# Nanobody substitutions at the strand face of a DUF2147 protein

The target was a DUF2147 domain-containing protein from Rhodobacterales: MKKYLAIAVLLIATAGTAMANSPTGIWQLHRSKTNGIDHLNVQFGACGNAVCARIIEAIGVNGRPVASYPHVGKTIIRNMVHQGGGKYAGGTIWDPRRDKTFALEMQVRGGRIRAEACANAVLCRSFRWSRIR

The starting binder was a nanobody (VHH): QVQLQESGGGLVQAGGSLRLSCAASGSTGSILATGWYRQAPGKEREQVAGILRFGNTFYADSVKGRFTISRDNDTVYLQMNSLKPEDTAVYYCAAAASPRADQISVNAYWGQGTQVTVSS

Folding the sequences together gives this model.
């Protein structure tokens, strides 16, 4: 009985810690509500030694998927390299609406990401993103 | 809430080098990006280089390969090599900082500037 308890505790601790600091999974990325889009759902996953994210659907301001959204399947976040402690840097975020790409840095903590996108040293925007899955 | 102090400007001959320093004080933990801008007489202020909190860097095309931005703690440096007369300008340190950790708003902060003069 004691042997089985020790195995279960180790498995739970390892799995919980790994998930808490990784962006892998599906996330809600808030954006401007222009053109009836409330947010994008994106999937983070490995891309070489880094992490990237693909757009998997756009959710309208009415809460429903926008079937006509033209950028499903496209990569929105590229080349985010883990720096330790849930910090990711070195990559970019694409703004599909403006067709502009910005330097991106992220801090992953549990089901939240604090992200900063910068065009230059004075023009930055901060975002908070939430995990769905 | 962020104060920026530049130093290291001066007069240098073409082909020479200078290192600018930008010391940040105040709420420095809120800084998201720090960089250098320059303004020559009669011209628009332009970005020269920048560095983000986790180390991403930017450079203007006109300085790539000659200028290097770096950071040590709360001080950001601009190493300027192979200087040309057209690099003559007032150089400004600038930073983008969030006033609070949970806000999406970001403010810009500027130093007073330091003169760099490159003679022929």
């Amino acid at each position: 009985m004691k042997k089985y308890l020790a195995i279960a505790v180790l498995l739970i601790a390892t799995a919980g810690t790994a998930m808490a600091n990784s962006p892998t999974g599906i996330w809600q990325l808030h954006r401007s509500k222009t053109n009836g889009i409330d947010h994008l759902n994106v999937q983070f996953g490995a891309c070489g030694n880094a992490v990237c994210a693909r757009i998997i659907e756009a959710i309208g301001v009415n809460g429903r998927p926008v079937a006509s959204y033209p950028h499903v399947g496209k990569t929105i976040i590229r080349n985010m390299v883990h720096q330790g402690g849930g910090k990711y840097a070195g990559g970019t975020i694409w703004d599909p609406r403006r067709d502009k790409t910005f330097a991106l840095e992220m801090q992953v903590r549990g089901g939240r990401i604090r992200a900063e996108a910068c065009a230059n040293a004075v023009l930055c925007r901060s975002f908070r993103w939430s995990r769905i899955r | 809430q962020v104060q920026l102090q530049e130093s290291g400007g001066g007069l240098v001959q073409a082909g020479g080098s200078l290192r600018l320093s930008c010391a940040a004080s105040g709420s420095t933990g809120s800084i998201l990006a720090t960089g250098w801008y320059r303004q020559a007489p009669g011209k628009e202020r332009e970005q020269v280089a920048g560095i983000l909190r986790f180390g991403n860097t930017f450079y203007a095309d006109s300085v790539k390969g000659r200028f290097t931005i770096s950071r040590d703690n709360d001080t950001v440096y601009l190493q300027m090599n192979s200087l040309k007369p057209e690099d003559t300008a007032v150089y400004y340190c600038a930073a983008a900082a969030s006033p609070r950790a949970d806000q999406i708003s970001v403010n810009a902060y500027w130093g007073q500037g330091t003169q760099v003069t490159v003679s022929s």

Residues are numbered sequentially along each chain, not by an antibody scheme. The site covered several target strands and the loop residues G90, G91, A121 and V122. The binder's CDR2 lay around target E105, while CDR3 and the framework residues Y37, Q47 and W110 gathered around target N120 to C124.

All structures and binding outcomes here were computed, and none was measured. Each trial was compared with the working design, the best one up to that point.

## CDR3 and its surroundings

Trial 1 made I104T in CDR3, with no predicted change in binding. Threonine rested against target S126 as isoleucine had, suggesting that this polar neighbor did not need a hydrophobic partner. I104 stayed.

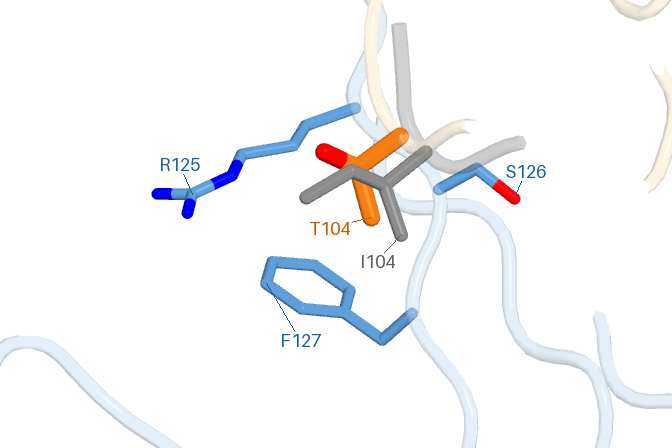
I104T beside target R125, S126 and F127, with the old side chain gray, the new one orange and target residues blue. Only one of the repeated predictions is pictured each time, with dashes for its possible hydrogen bonds; only those that persist from model to model count as bonds in the text.

In trial 2, A94V in CDR3 was computed to be neutral and was not kept. Alanine had only grazed target A121 and V122, whereas the larger valine packed against V122. Binder F54 also reached target Q107, but binder A108 lost V122, so the new contacts may simply have replaced an old one.

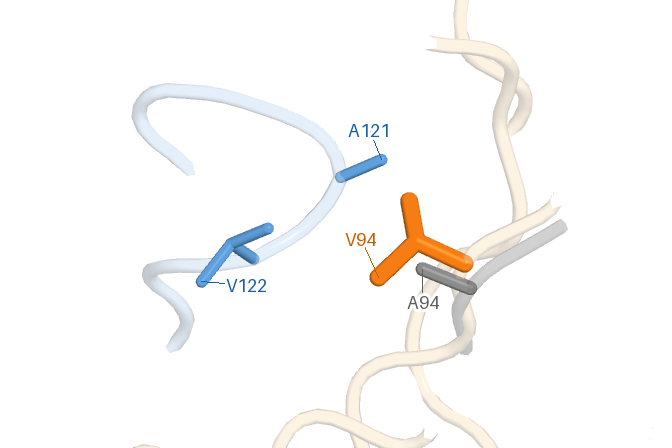
A94V with target A121 and V122.

Trial 3 paired T57L in CDR2 with Q103D in CDR3, for a predicted gain. Neither position had a steady target contact before or after. Elsewhere, binder Y37 gained a hydrogen bond to the backbone of target A121, and binder N56 and F58 packed against target E105 and A119, respectively. The effect was presumably indirect and could not be assigned to either substitution. Both entered the working design.

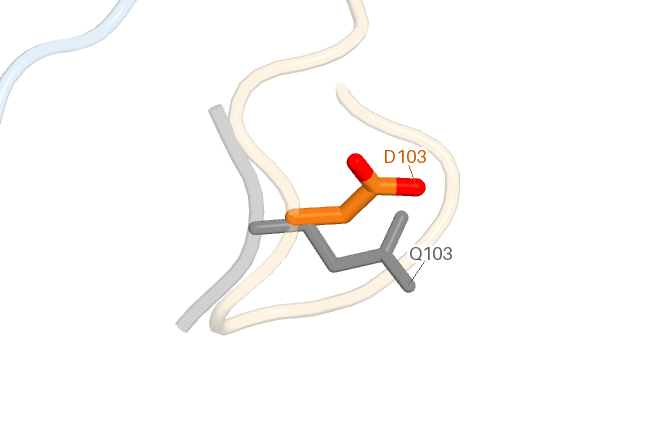
Q103D, with no target residue near enough to be drawn.

## CDR2 along the target strands

Trial 4 combined F54H in CDR2 with A95Y in CDR3 and brought a large predicted loss. F54 had lain across target K87, E105, M106 and Q107, with its backbone hydrogen-bonded to E105, while A95 had just brushed target A121 and V122. The variant could not be placed reliably on the target and was dropped. A more polar ring at 54 or crowding at 95 could have been responsible.

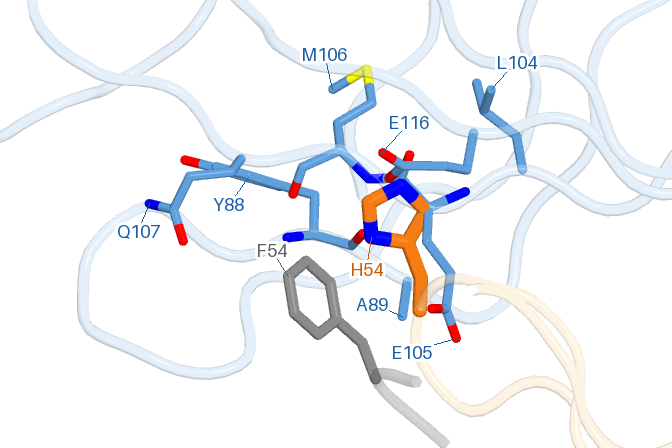
F54H laid onto the earlier design's pose, near target A89, E105, M106 and Q107.

F58N in CDR2 and A95V in CDR3, together in trial 5, left predicted binding about level. Asparagine gave up the phenyl ring's packing on target A103, A119 and N120, and valine touched the target as lightly as alanine had. The backbone of binder D102 gained a hydrogen bond to target R128. Neither substitution was retained.

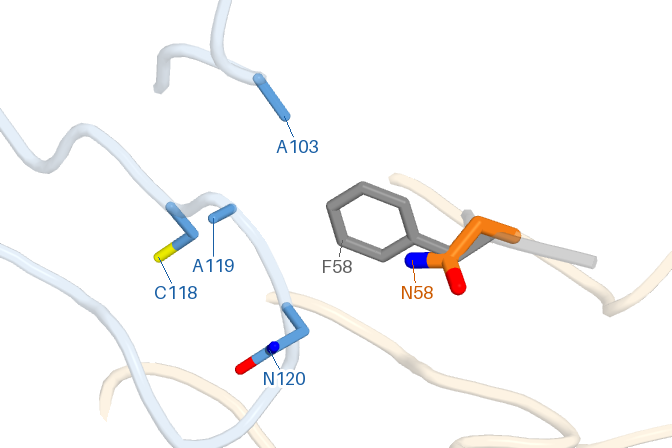
F58N with target A103, C118, A119 and N120.

Trial 6, R53I in CDR2, was computed to be strongly unfavorable. R53 had hydrogen-bonded to target E105 through its backbone and sat near the like-charged target R114. Although isoleucine removed that charge, no dependable binding pose emerged. Arginine may have suited the nearby acidic residues, since it had formed a salt bridge with target E116 in the starting design. It remained in place.

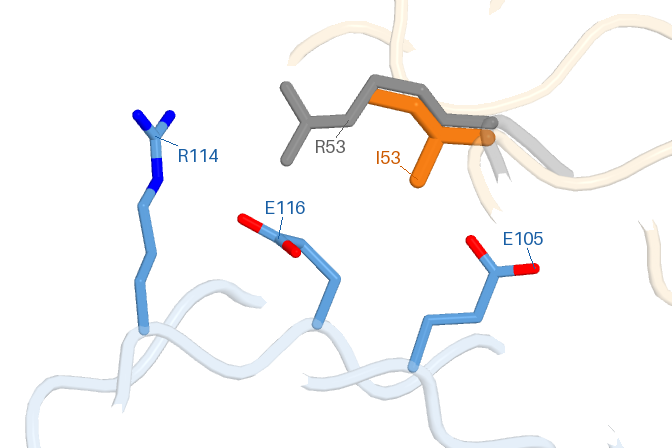
R53I laid onto the earlier design's pose, with target E105, R114 and E116.

A large predicted loss followed G35S in CDR1 and L52S in CDR2 in trial 7. G35 had scarcely touched target A121, and L52 had packed on target E105 and C118. With both serines, the model found no convincing complex, and the pair was discarded. Lost hydrophobic bulk at 52 was a plausible cause, but so was a side chain at 35.

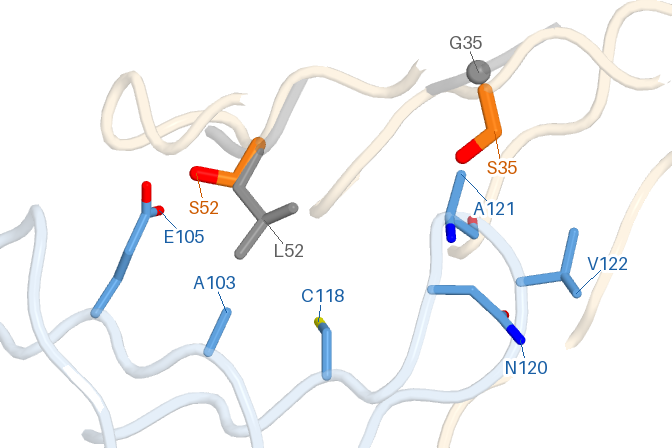
L52S and G35S laid onto the earlier design's pose, near target E105, C118 and A121.

## Around the A121–V122 loop and the flanking strands

Trial 8 introduced A101P in CDR3, which was computed to make little difference and was set aside. Proline preserved the backbone hydrogen bond to target R114, and the backbone of binder D102 gained one to target R128. Binder F58 meanwhile came away from target A103, A119 and N120.

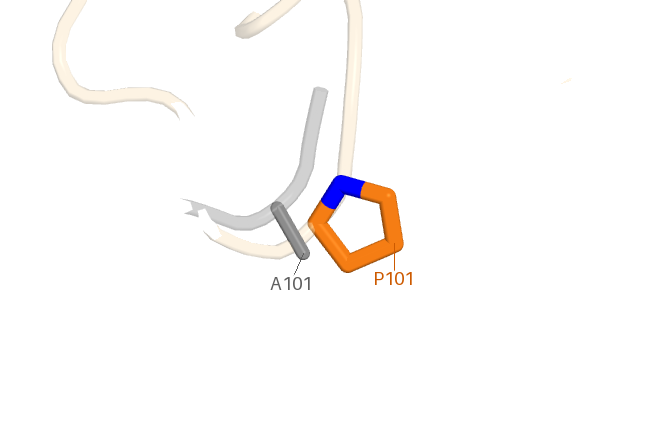
A101P, with no target residue within drawing range.

For A96M in CDR3, trial 9 returned a large predicted loss. Alanine had made a backbone-to-backbone hydrogen bond with target A121 and packed on V122 and C124. Methionine kept that packing and added target L123, but the hydrogen bond disappeared. So did the bond from binder Y37 to A121 and the contact of binder A108 with V122. The longer side chain probably unseated the loop, and A96 was kept.

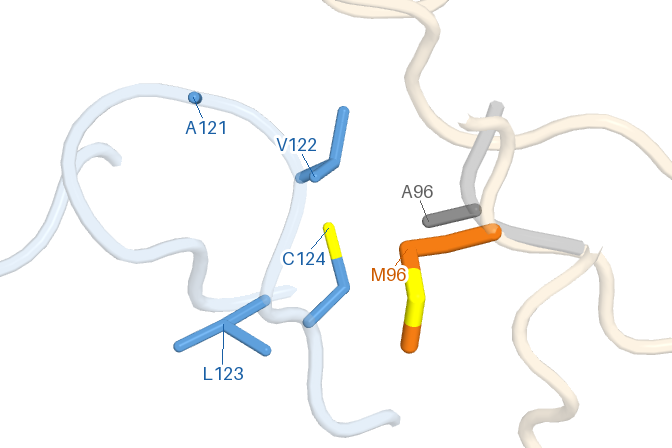
A96M with target A121, V122, L123 and C124.

In trial 10, F58Y in CDR2 was computed to be unfavorable and was not adopted. Despite differing only by a hydroxyl, tyrosine held none of phenylalanine's contacts with target A103, A119 and N120. That alone did not explain the result, because the same contacts had vanished in trials 5 and 8 without a net penalty.

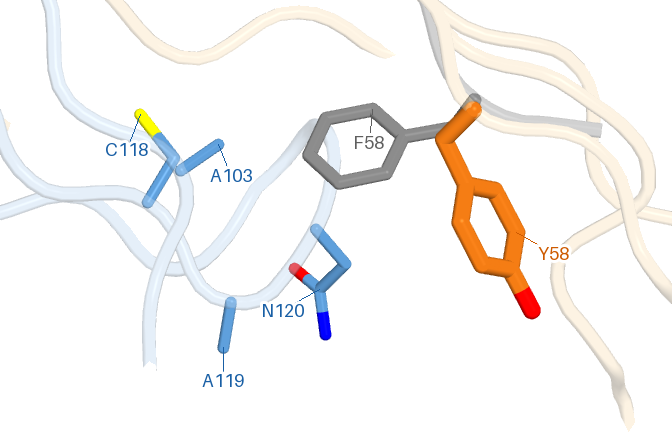
F58Y with target A103, C118, A119 and N120.

Trial 11 placed A96R in CDR3, with a large predicted loss. Arginine formed a salt bridge with target E116, and both packed on target V122 and C124 and hydrogen-bonded to their backbones. However, alanine's backbone bond to target A121 was gone, along with hydrogen bonds from binder Y37 to target N120 and A121 and from binder Q47 to A121. The new interactions apparently could not replace this network, so alanine stayed.

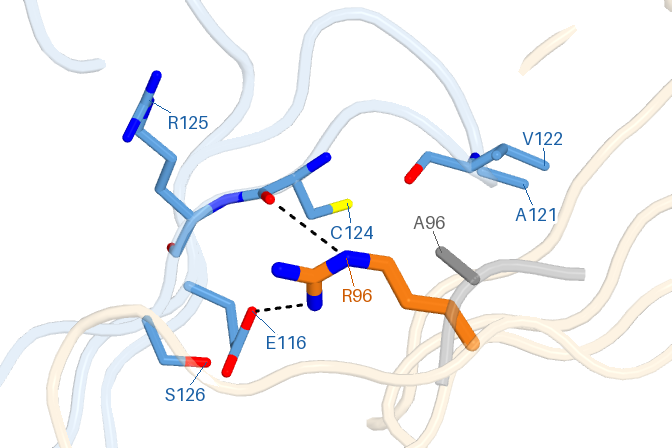
A96R with target E116, A121, V122 and C124.

Trial 12 applied I104T to CDR3 of the updated working design, and predicted binding was again unchanged. Either side chain lay against target S126, and isoleucine was retained.

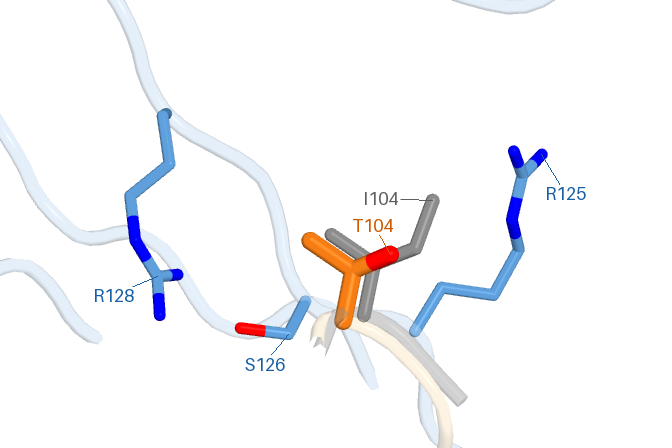
I104T with target R125, S126 and R128.

## The strand surface around E105, E116 and C118

L32I in CDR1 was computed to be favorable in trial 13. Leucine had packed on target E116, and isoleucine reached target C124 as well. With size and hydrophobicity unchanged, branching closer to the backbone probably gave a better fit. I32 joined the working design.

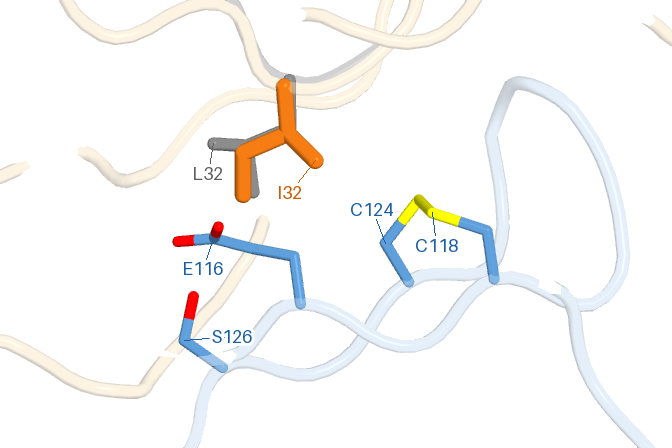
L32I with target E116, C118, C124 and S126.

Trial 14 joined R53E in CDR2 with A101F in CDR3, and the predicted loss was large. R53 had made its backbone bond to target E105, while A101 had only skimmed target R114's neighborhood at R128. The variant had no reliable pose and was dropped. Glutamate might have been repelled by target E105 and E116, although the bulky phenylalanine could also have contributed.

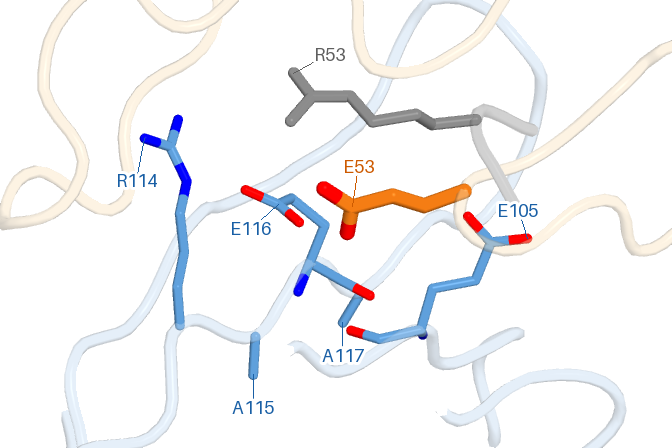
R53E laid onto the earlier design's pose, near target E105, R114 and E116.

Trial 15 made L52M in CDR2 and produced a predicted gain. Methionine kept leucine's contacts with target E105 and C118 and extended to A103 and E116. Binder N56 also gained a hydrogen bond to the backbone of target L104. A flexible, unbranched hydrophobic chain seemed to follow this surface more closely, and M52 was carried forward.

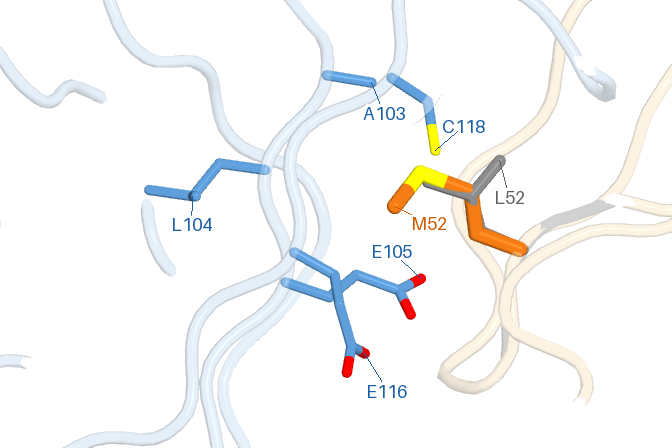
L52M with target A103, E105, E116 and C118.

The trial 16 pair, G35W in CDR1 and F54V in CDR2, was computed to be highly unfavorable. G35 had lain at the edge of target A121, and F54 had covered target K87 and E105 to Q107. No trustworthy complex was obtained, and neither substitution was kept. Tryptophan may have crowded the loop, or valine may have covered too little of the strands.

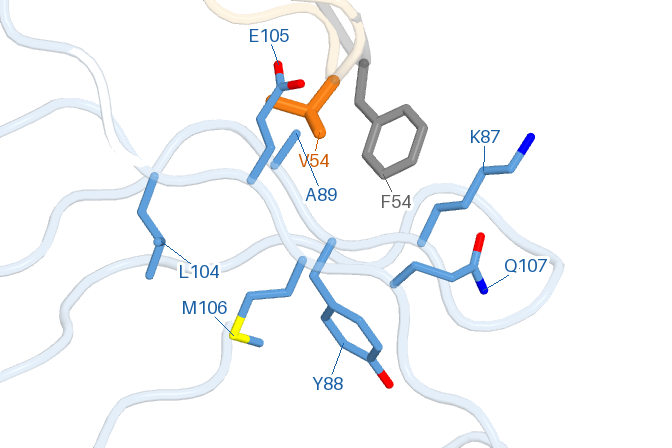
F54V laid onto the earlier design's pose, near target K87, E105, M106 and Q107.

## CDR3 against the loop

Trial 17 combined A96F and D102S in CDR3, giving a large predicted loss. Position 102 barely reached target R128 either way. Phenylalanine packed on target A121 and V122 but lost alanine's backbone bond to A121 and its contact with C124. Binder Y37 and Q47 lost hydrogen bonds to target N120 and A121, respectively, while new contacts formed at binder Q47, F58 and S98. This resembled the other enlargements at 96, though D102S was not tested alone. Both were rejected.

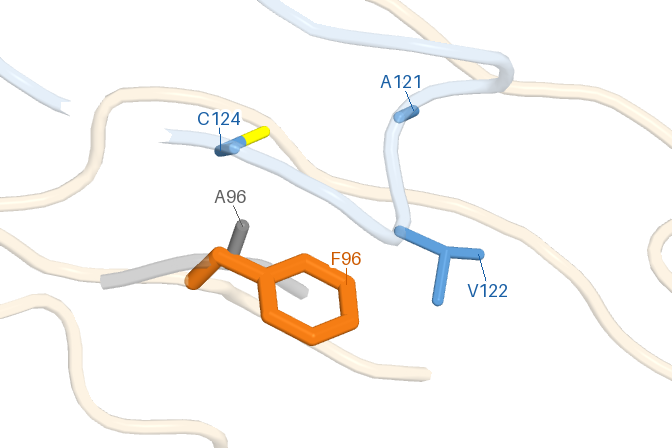
A96F with target A121, V122 and C124.

## The resulting design

The best design carried L32I, L52M, T57L and Q103D. It had a confidently modelled interface and a large predicted gain over the start.

Its sequence was: QVQLQESGGGLVQAGGSLRLSCAASGSTGSIIATGWYRQAPGKEREQVAGIMRFGNLFYADSVKGRFTISRDNDTVYLQMNSLKPEDTAVYYCAAAASPRADDISVNAYWGQGTQVTVSS

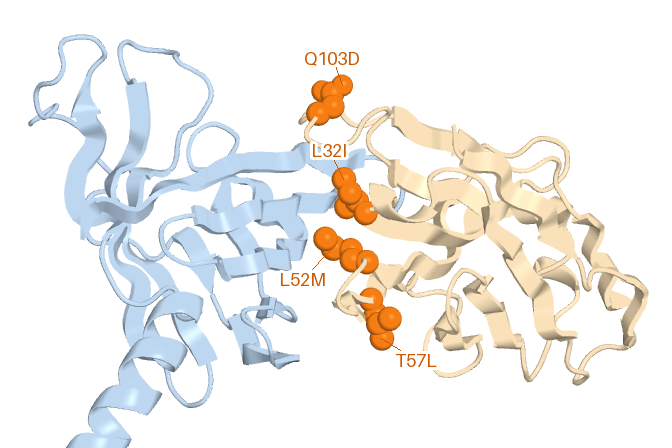
The whole final complex, with the target pale blue, the binder pale orange and side chains that differ from the start as orange spheres.

## What the target wants from a binder

At the target's N120–V122 stretch, the predictions favored a small residue at binder 96, with its backbone bonded to target A121 and binder Y37 and Q47 hydrogen-bonding alongside. Bulk at 96 was best avoided, even when it added a salt bridge.

On the strands, they favored well-fitted hydrophobic side chains, isoleucine at binder 32 and methionine at 52, while the backbone of binder 53 to 56 engaged target E105. Arginine outperformed isoleucine at 53, and phenylalanine outperformed tyrosine at 58. Keeping F54 and G35 was the cautious choice, although their replacements were only tried in pairs.

L57 and D103 were favored together without steady target contacts. Valine at 94, proline at 101 and threonine at 104 were tolerated but offered no predicted gain.